Nanobody design against single-stranded DNA-binding protein

An exposed tyrosine, flanked by arginines and a small nonpolar patch, marks this site on the β-strands of single-stranded DNA-binding protein. The binder is a nanobody, and numbering runs sequentially along each chain rather than by an antibody scheme. All structures and binding effects here are computed, and none is measured.

Target: MWGQTLQIGHIGEPEARTNGSGKTYVRFGINMAKKSGDEPMWLNCILGGRFAEVMKDRLKRGQLVFVEGELSFRKADNGTVYTNLMVDTCRILRDPRSAGAADDGDDKVEFPF

Starting binder: EVQLLESGGGEVQPGGSLRLSCAASGFTFSSYAMSWYRQAPGKQREWVSTIDTGGNTFYAESVKGRFTISRDNAKNTLYLQMSSLRAEDTAVYYCARDLFDIPFMFADFIDVWGQGTLVTVKP

Computed backbone of the complex, before any changes:
């Protein structure tokens, strides 16, 4: 089965790591919570390849980011299902606010089309 | 220096059992998901089992019910208990440190490999 998932949200701390054969991957959580102040709902995102090499220096905690990719599901022995987004497209929409700056509610998300 | 050192391989009859061990050093073992992979002659390395930092376990369908992965964080050791062994289980078995604490079950997501231990199941 093939499908695409699109998500916009603020990201957690990106983590860039290199596998045993020298390929770069970047992992970050994207917060799916609908409203500011709601409890976070994280989706794990994995970015690889040449795109990861470019983005490892550009992705930063707190950015508003658009991702598109394929969901990957893995089932633990106890029946728990782990979900990851294997990212095909990643775009930084907005940098994080400075520490101490208030969110005054003008941070409306506009979708790139 | 990060090191993974497997032991416990050997020859066994069909239906037999073996316990593999992997001694880890040079990193905070309890902070990483750990995996076993295997490579049969002429085949690509394939995922066998993973245990994450929370103790959740994952198995390839071909070994489910026969193999048990476990870890002892106090001893920095990963284990694979293999039971009901079959000829198709013959392979070099590798201990592996997962790149992230996310079980992707692909070799591309391994940053450290052990040198391997041979398991031979006699036909």
């Amino acid at each position: 089965m093939w499908g695409q998932t699109l998500q916009i949200g603020h990201i957690g701390e990106p983590e860039a790591r290199t596998n045993g054969s020298g390929k770069t991957y970047v992992r970050f959580g994207i917060n799916m919570a609908k409203k500011s102040g709601d409890e976070p709902m994280w989706l794990n995102c994995i970015l690889g390849g040449r795109f990861a090499e470019v983005m490892k220096d550009r992705l930063k905690r707190g950015q508003l980011v658009f991702v598109e990719g394929e969901l990957s599901f893995r089932k633990a022995d106890n029946g728990t299902v782990y979900t990851n987004l294997m990212v095909d497209t990643c775009r930084i929409l907005r940098d994080p606010r400075s520490a101490g700056a208030a969110d005054d509610g003008d941070d409306k998300v506009e979708f790139p089309f | 220096e990060v090191q993974l050192l497997e032991s416990g391989g050997g020859e066994v009859q069909p239906g037999g059992s073996l316990r593999l061990s992997c001694a880890a050093s040079g990193f905070t073992f309890s902070s990483y998901a750990m995996s076993w992979y295997r490579q049969a002659p002429g085949k690509q390395r394939e995922w066998v089992s993973t245990i994450d930092t929370g103790g959740n376990t994952f198995y390839a369908e071909s070994v489910k019910g026969r193999f048990t992965i476990s870890r002892d964080n106090a001893k920095n050791t990963l284990y694979l208990q293999m039971s009901s062994l079959r000829a198709e289980d013959t392979a070099v078995y590798y201990c592996a440190r997962d790149l992230f604490d996310i079980p992707f079950m692909f070799a591309d997501f391994i940053d450290v490999w052990g040198q391997g231990t041979l398991v031979t199941v006699k036909p």

In the starting model, the binder's CDR3 loop covers that tyrosine, Tyr25, and reaches across target Ile46 to Arg74. CDR2 meets the target around Asp77 and Tyr82. Every substitution is in the binder, and each design is built from and compared with the current lead, initially the starting sequence.

Design 1. If Asp108Glu were made, predicted binding would probably be untouched. Either residue hydrogen bonds to target Asn19 through its backbone, an interaction that need not depend on side-chain length. The starting sequence remains the current lead.

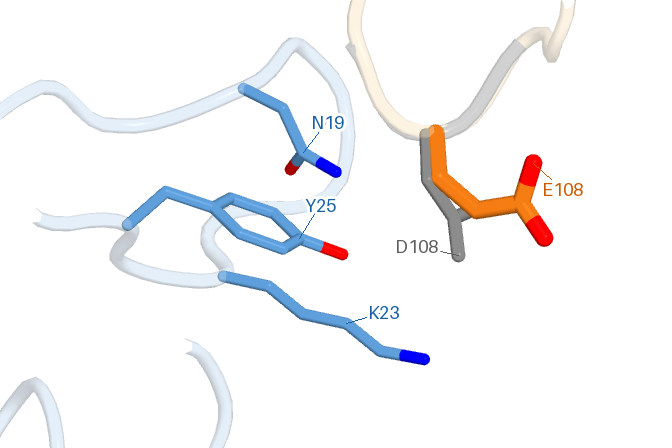
Asp108Glu, with the old side chain in gray, the new one in orange, and target Asn19, Lys23 and Tyr25 in blue. Only one of the repeated predictions is pictured each time, with dashes for its possible hydrogen bonds; the text counts only contacts that most of the models share.

Design 2. When Phe58Leu is modeled, the complex is about as stable as before. Leucine keeps the ring's contacts with target Lys75, Ala76 and Tyr82 and adds Arg74, while binder Asp52 and Thr57 gain hydrogen bonds to target Tyr82 and Asp77. A smaller nonpolar group seems adequate, but the added contacts bring no clear benefit, and Phe58 stays.

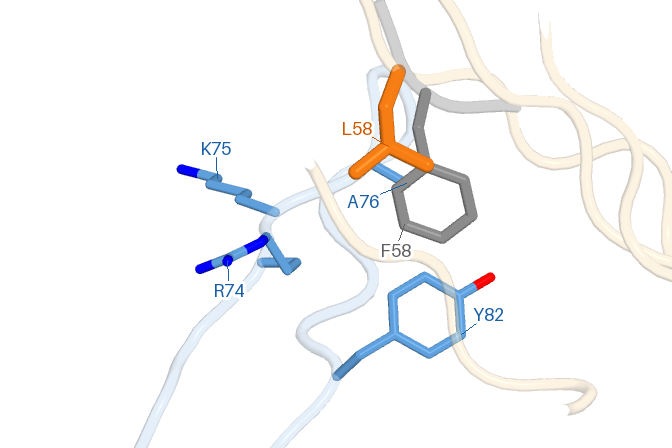
Phe58Leu beside target Arg74, Lys75, Ala76 and Tyr82.

Design 3. Relative to the current lead, Phe100Glu is predicted to strongly disfavor complex formation. Phenylalanine lies against target Glu15, Arg17, Tyr25, Arg27 and Ile46, whereas the variant cannot be placed reliably. Despite the arginines, this surface probably suits a broad nonpolar ring better than a carboxylate, which is costly to bury and may repel Glu15. Phe100 is retained.

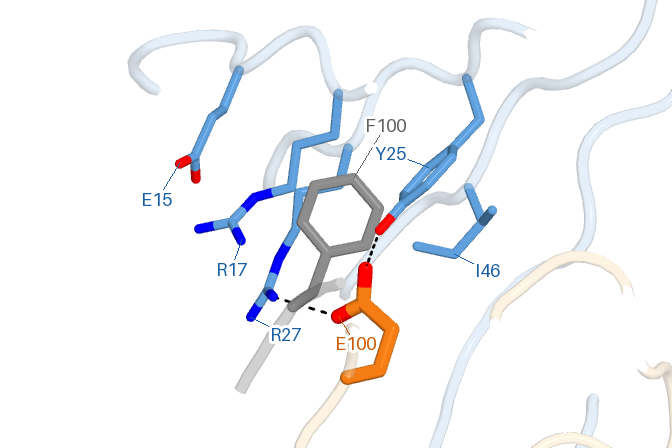
Phe100Glu among target Glu15, Arg17, Tyr25, Arg27 and Ile46.

Design 4. Assuming the binder acquires Phe106Arg, the complex is expected to be more stable. Phenylalanine rests on target Arg74, while arginine finds no lasting partner. Elsewhere, binder Asp52 gains a hydrogen bond to target Tyr82, but that bond also appears in design 2 without benefit, so the contacts do not readily explain the gain. This becomes the current lead.

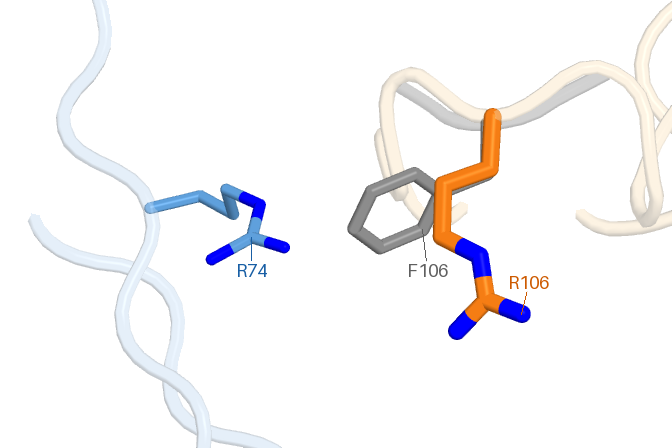
Phe106Arg near target Arg74.

Design 5. When Phe104Leu is applied, predicted binding strengthens. Leucine stays against target Ile46 and Asn84 but gives up Met86, and the bond from binder Asp52 to target Tyr82 disappears. A compact aliphatic group may fit this patch more comfortably than a ring, even though it touches less. Leu104 is carried forward with Arg106.

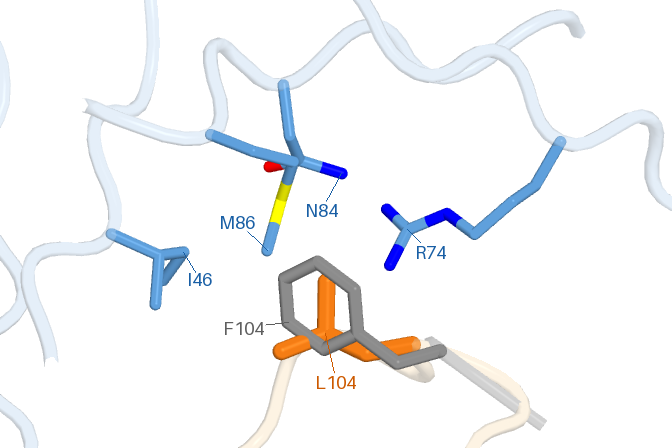
Phe104Leu with target Ile46, Arg74, Asn84 and Met86.

Design 6. With Phe58Met + Ile102Asp + Asp108Ile, the binder is expected to bind much less tightly. In the current lead, these positions respectively meet target Lys75, Ala76 and Tyr82, lean on Arg27 and Asn44, and bond to Asn19. The variant has no dependable placement. Putting a charge at a packed isoleucine position could be costly, but no single substitution can be blamed, and none is kept.

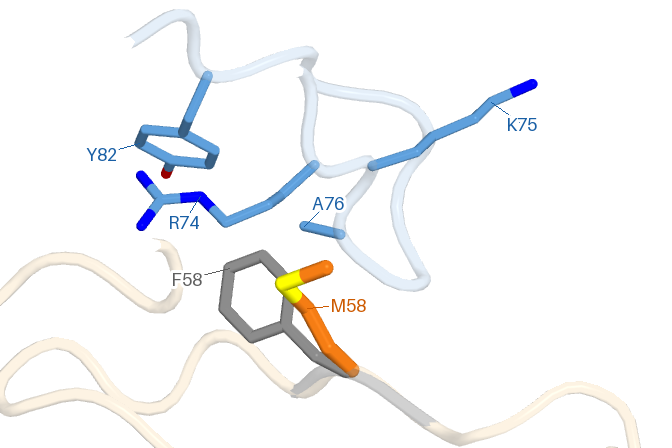
Phe58Met, overlaid on the earlier pose, with target Arg74, Lys75, Ala76 and Tyr82.

Design 7. If Phe58Leu were made in the current lead, modeled binding would again be essentially unchanged. Leucine now trades target Tyr82 for Arg74. The extra hydrogen bonds of design 2 return, and binder Leu99 loses touch with target Thr18. Aromaticity seems optional at position 58 in both backgrounds, and the lead is unchanged.

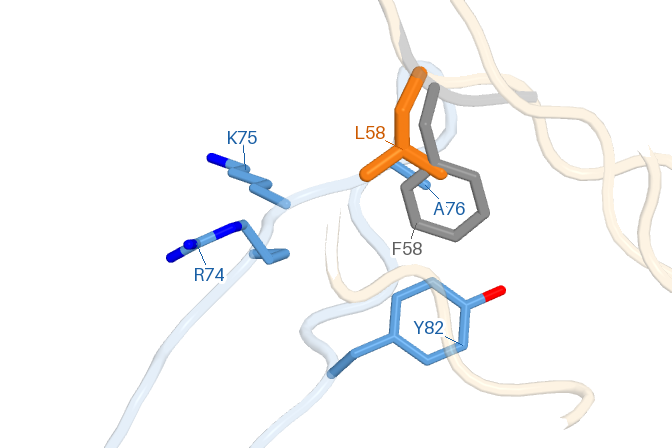
Phe58Leu alongside target Arg74, Lys75, Ala76 and Tyr82.

Design 8. When Met105Leu + Asp108Glu + Ile110Val is modeled, the complex is stabilized. Leu105 preserves the packing against target Arg74, which binder Pro103 now joins, and Val110 preserves the backbone pairing with target Gly20. Glu108 keeps the bond to target Asn19 and adds one to Tyr25, plausibly through its longer reach. Yet Asp108Glu alone is neutral in design 1, so the credit belongs to the set. All three enter the current lead.

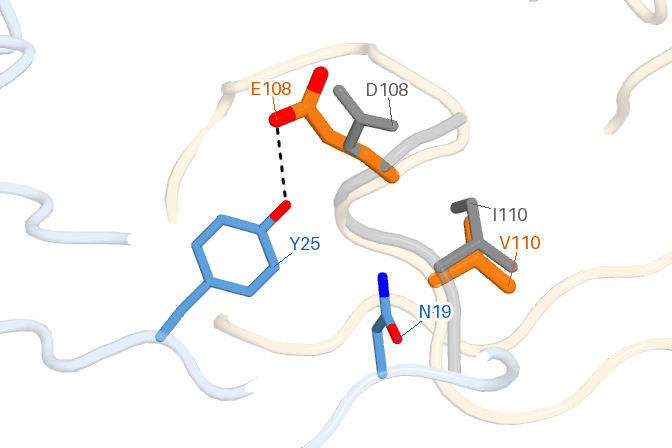
Asp108Glu and Ile110Val with target Asn19 and Tyr25.

Design 9. Relative to the current lead, Leu104Gln seems to disfavor complex formation in the model. Glutamine retains contact with target Ile46 and the backbone bond to Arg74, and hydrogen bonds to Asn84 in place of packing there. Binder Pro103 loses target Arg74 and Tyr82, while binder Phe58 picks up Arg74. The new bond may not repay the cost of stripping water from an amide. Leu104 stays.

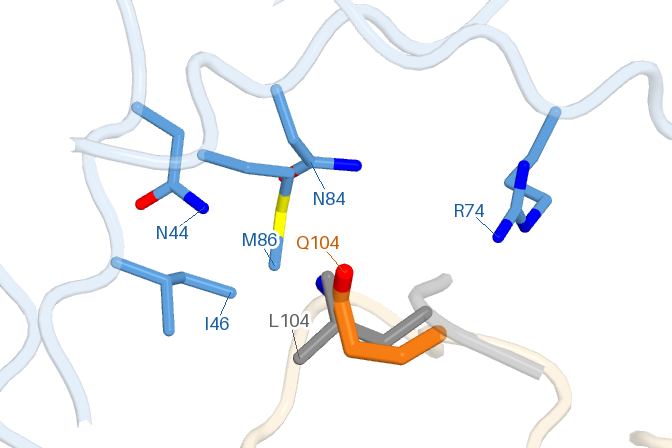
Leu104Gln among target Asn44, Ile46, Arg74, Asn84 and Met86.

Design 10. Assuming the binder acquires Tyr59Phe + Leu99Ile + Phe109Arg, the complex is predicted to be far less stable. No trustworthy arrangement emerges. Beforehand, binder Tyr59 touches target Asp77, Leu99 lies along target Arg17 to Asn19 and Tyr25, and Phe109 covers target Tyr25, Ile46 and Met86. A charge on that nonpolar patch is a plausible cause, though it is not tested alone. The set is dropped.

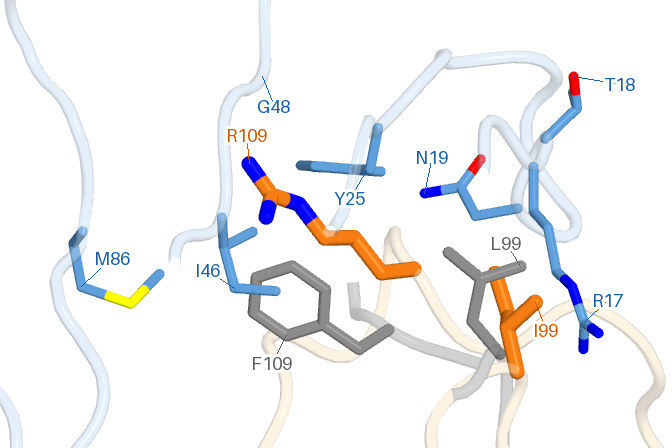
Leu99Ile and Phe109Arg, overlaid on the earlier pose, with target Arg17, Asn19, Tyr25, Ile46 and Met86.

Design 11. When Leu105Asp is applied, the hold on the target is expected to weaken. Aspartate still lies against target Arg74 and even forms a salt bridge with it. Ion pairs must compete with hydration, and leucine's nonpolar contact along the arginine may simply be worth more. Leu105 is kept.

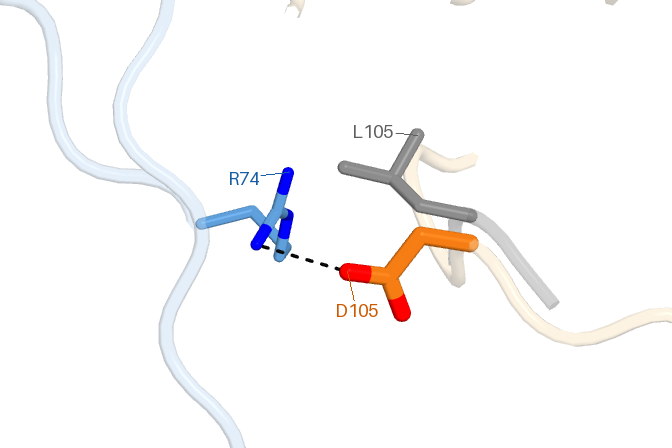
Leu105Asp next to target Arg74.

Design 12. With Phe58Arg + Arg106Tyr + Phe109Arg, the binder is expected to bind far less tightly. The two phenylalanines cover the patches around target Tyr82 and Tyr25, while binder Arg106 only grazes target Arg74 and Met86. The variant's position is too uncertain to read contacts from. It shares Phe109Arg with design 10, which casts suspicion on that substitution without isolating it. The current lead stands.

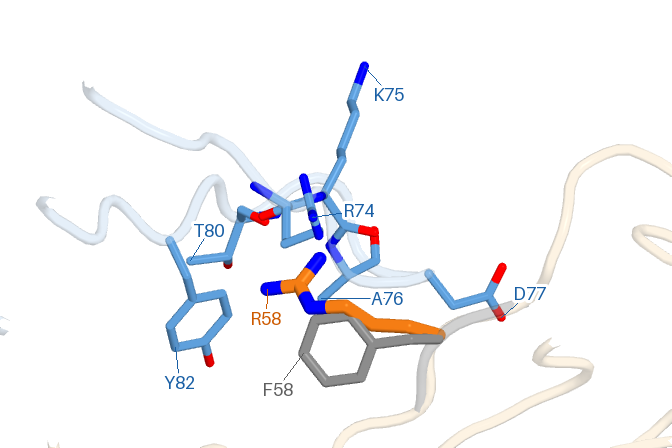
Phe58Arg, overlaid on the earlier pose, with target Arg74 to Asp77, Thr80 and Tyr82.

Design 13. If Leu99Asp were made, predicted binding would be severely compromised. Leucine bonds through its backbone to target Arg17 and nestles against Arg17, Thr18, Asn19 and Tyr25. With aspartate, no convincing complex forms in the model. As at position 100, a nearby arginine apparently cannot compensate an acid for lost nonpolar packing. Leu99 remains.

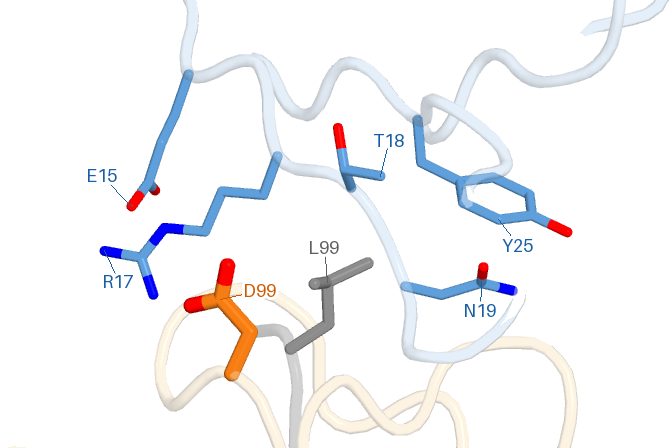
Leu99Asp, overlaid on the earlier pose, with target Glu15, Arg17, Thr18, Asn19 and Tyr25.

Design 14. When Val110Phe is modeled, the complex is greatly destabilized. The backbone pairing with target Gly20 vanishes, as do the contacts of binder Leu99 with target Thr18 and of binder Pro103 and Leu104 with target Arg74. Binder Asp52 and Asp101 gain polar links to target Tyr82 and Arg27. Since isoleucine and valine both support the pairing, the bulky ring probably displaces the loop. Val110 stays.

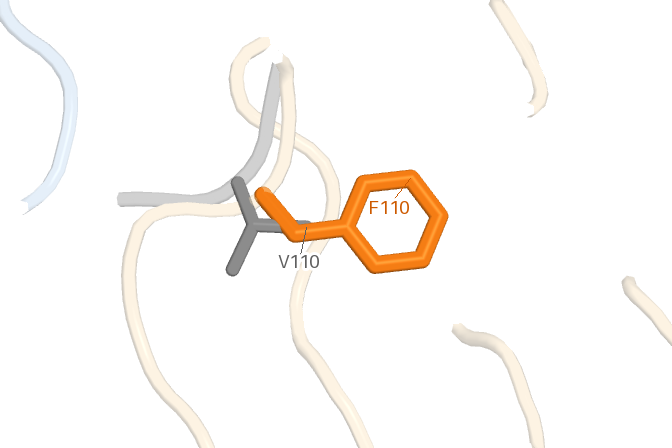
Val110Phe, with no target residue close enough to draw.

Design 15. Relative to the current lead, Asp111His is predicted to disfavor complex formation. Aspartate sits against target Asn19, whereas histidine only brushes Thr18, Asn19 and Gly20. A poorer fit of the ring or the loss of negative charge could be responsible. Asp111 is retained.

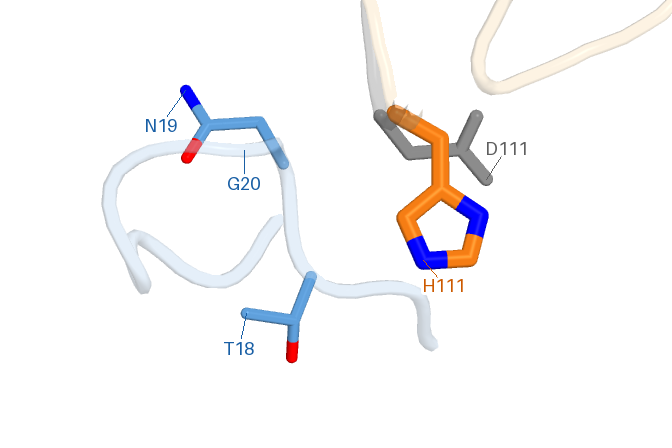
Asp111His near target Thr18, Asn19 and Gly20.

Design 16. Assuming the binder acquires Leu104Met, the modeled complex is much less stable. Methionine reaches target Met86 as well as Ile46 and Asn84, and binder Asp101 gains a salt bridge to target Arg27. However, target Arg74 loses its bond to the backbone at position 104 and its contact with binder Pro103. Together with designs 5 and 9, this suggests that leucine's short, branched, nonpolar shape matters more than reach. Leu104 stays.

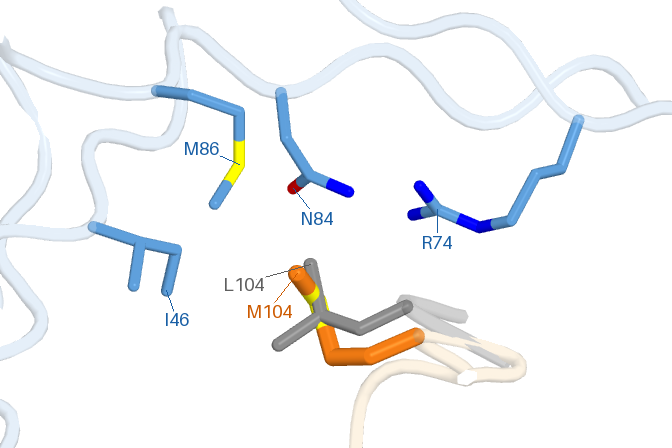
Leu104Met with target Ile46, Arg74, Asn84 and Met86.

Design 17. When Gly54Arg + Ile102Val + Arg106Pro is applied, computed binding weakens sharply. Neither Arg54 nor Pro106 makes a stable contact. Where isoleucine presses on target Arg27 and Ile46, valine merely skims Arg27, Asn44 and Asn84, and binder Pro103 loses target Arg74. Both the shorter side chain and proline's backbone restriction could contribute, but their effects cannot be separated. None of the three is kept.

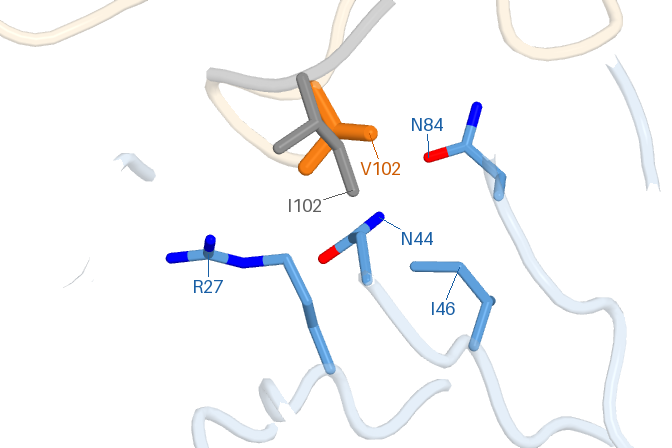
Ile102Val among target Arg27, Asn44, Ile46 and Asn84.

Design 18. With Pro103Tyr, the binder is expected to bind much less tightly. Tyrosine keeps proline's contact with target Tyr82 but not with Arg74, and the backbone bond from binder Leu104 to that arginine also breaks. Proline's rigid ring probably holds the loop in the shape that bond requires. Pro103 remains.

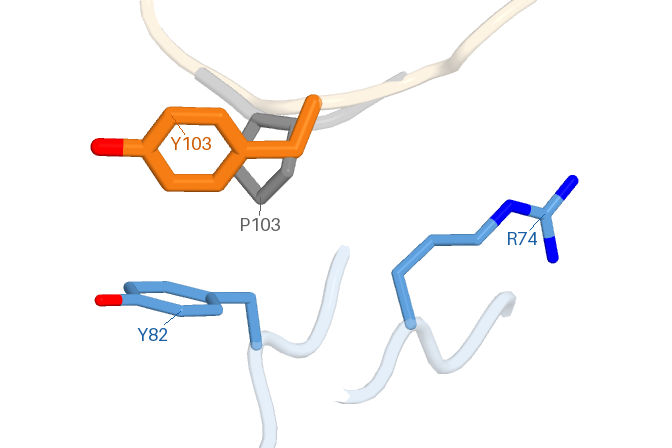
Pro103Tyr beside target Arg74 and Tyr82.

Design 19. If Phe109Tyr were made, predicted binding would be about the same. Tyrosine stays against target Tyr25 while losing Ile46 and Met86, which hints that the contact between aromatic rings is the more important part. The current lead keeps Phe109.

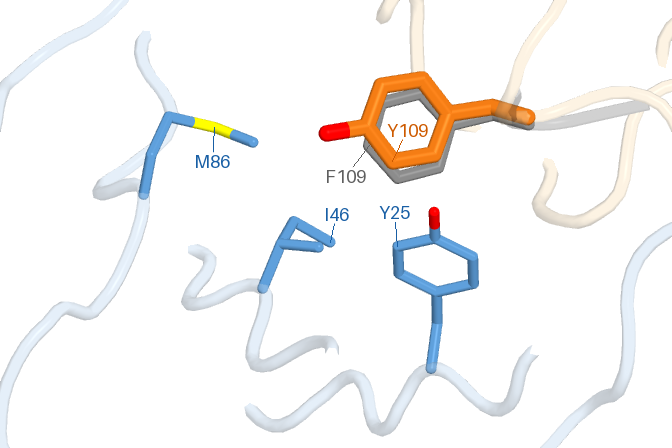
Phe109Tyr with target Tyr25, Ile46 and Met86.

The best overall is design 8, which carries Phe104Leu + Met105Leu + Phe106Arg + Asp108Glu + Ile110Val. It is predicted to bind far better than the starting sequence, and its interface is modeled with confidence.

Final binder: EVQLLESGGGEVQPGGSLRLSCAASGFTFSSYAMSWYRQAPGKQREWVSTIDTGGNTFYAESVKGRFTISRDNAKNTLYLQMSSLRAEDTAVYYCARDLFDIPLLRAEFVDVWGQGTLVTVKP

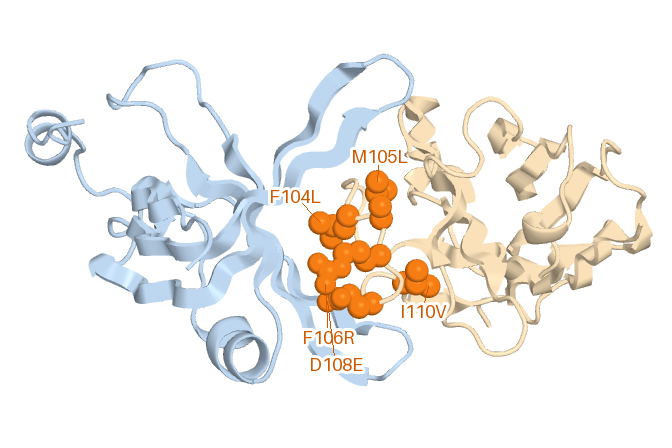
The final complex, with the target in pale blue, the binder in pale orange and side chains that differ from the start as orange spheres.

The predictions favor a binder that lays nonpolar CDR3 side chains across target Tyr25, Ile46 and the neighboring arginines. Binder Leu99 and Phe100 are central, supported by Ile102 and an aromatic residue at 109, either phenylalanine or tyrosine. Around target Arg74, the preferred binder residues are a rigid proline at 103 and leucines at 104 and 105, with arginine preferred to phenylalanine at the loosely engaged position 106.

The models also favor intact backbone bonds from binder positions 99, 104, 108 and 110 to target Arg17, Arg74, Asn19 and Gly20, respectively. These go with a β-branched residue at binder position 110, an acid at 108 and aspartate at 111. In CDR2, Asn56 and Thr57 bond to target Tyr82 and Asp77, and position 58 accepts phenylalanine or leucine.

The predictions argue against acids at binder positions 99, 100 and 105, however inviting the target's arginines look, and against bulky rings at 103 and 110, methionine or glutamine at 104, and histidine at 111. Arginine at 109 is suspect, though seen only in combination. At this site, an added salt bridge or hydrogen bond is generally not predicted to make up for disturbed packing or loop shape.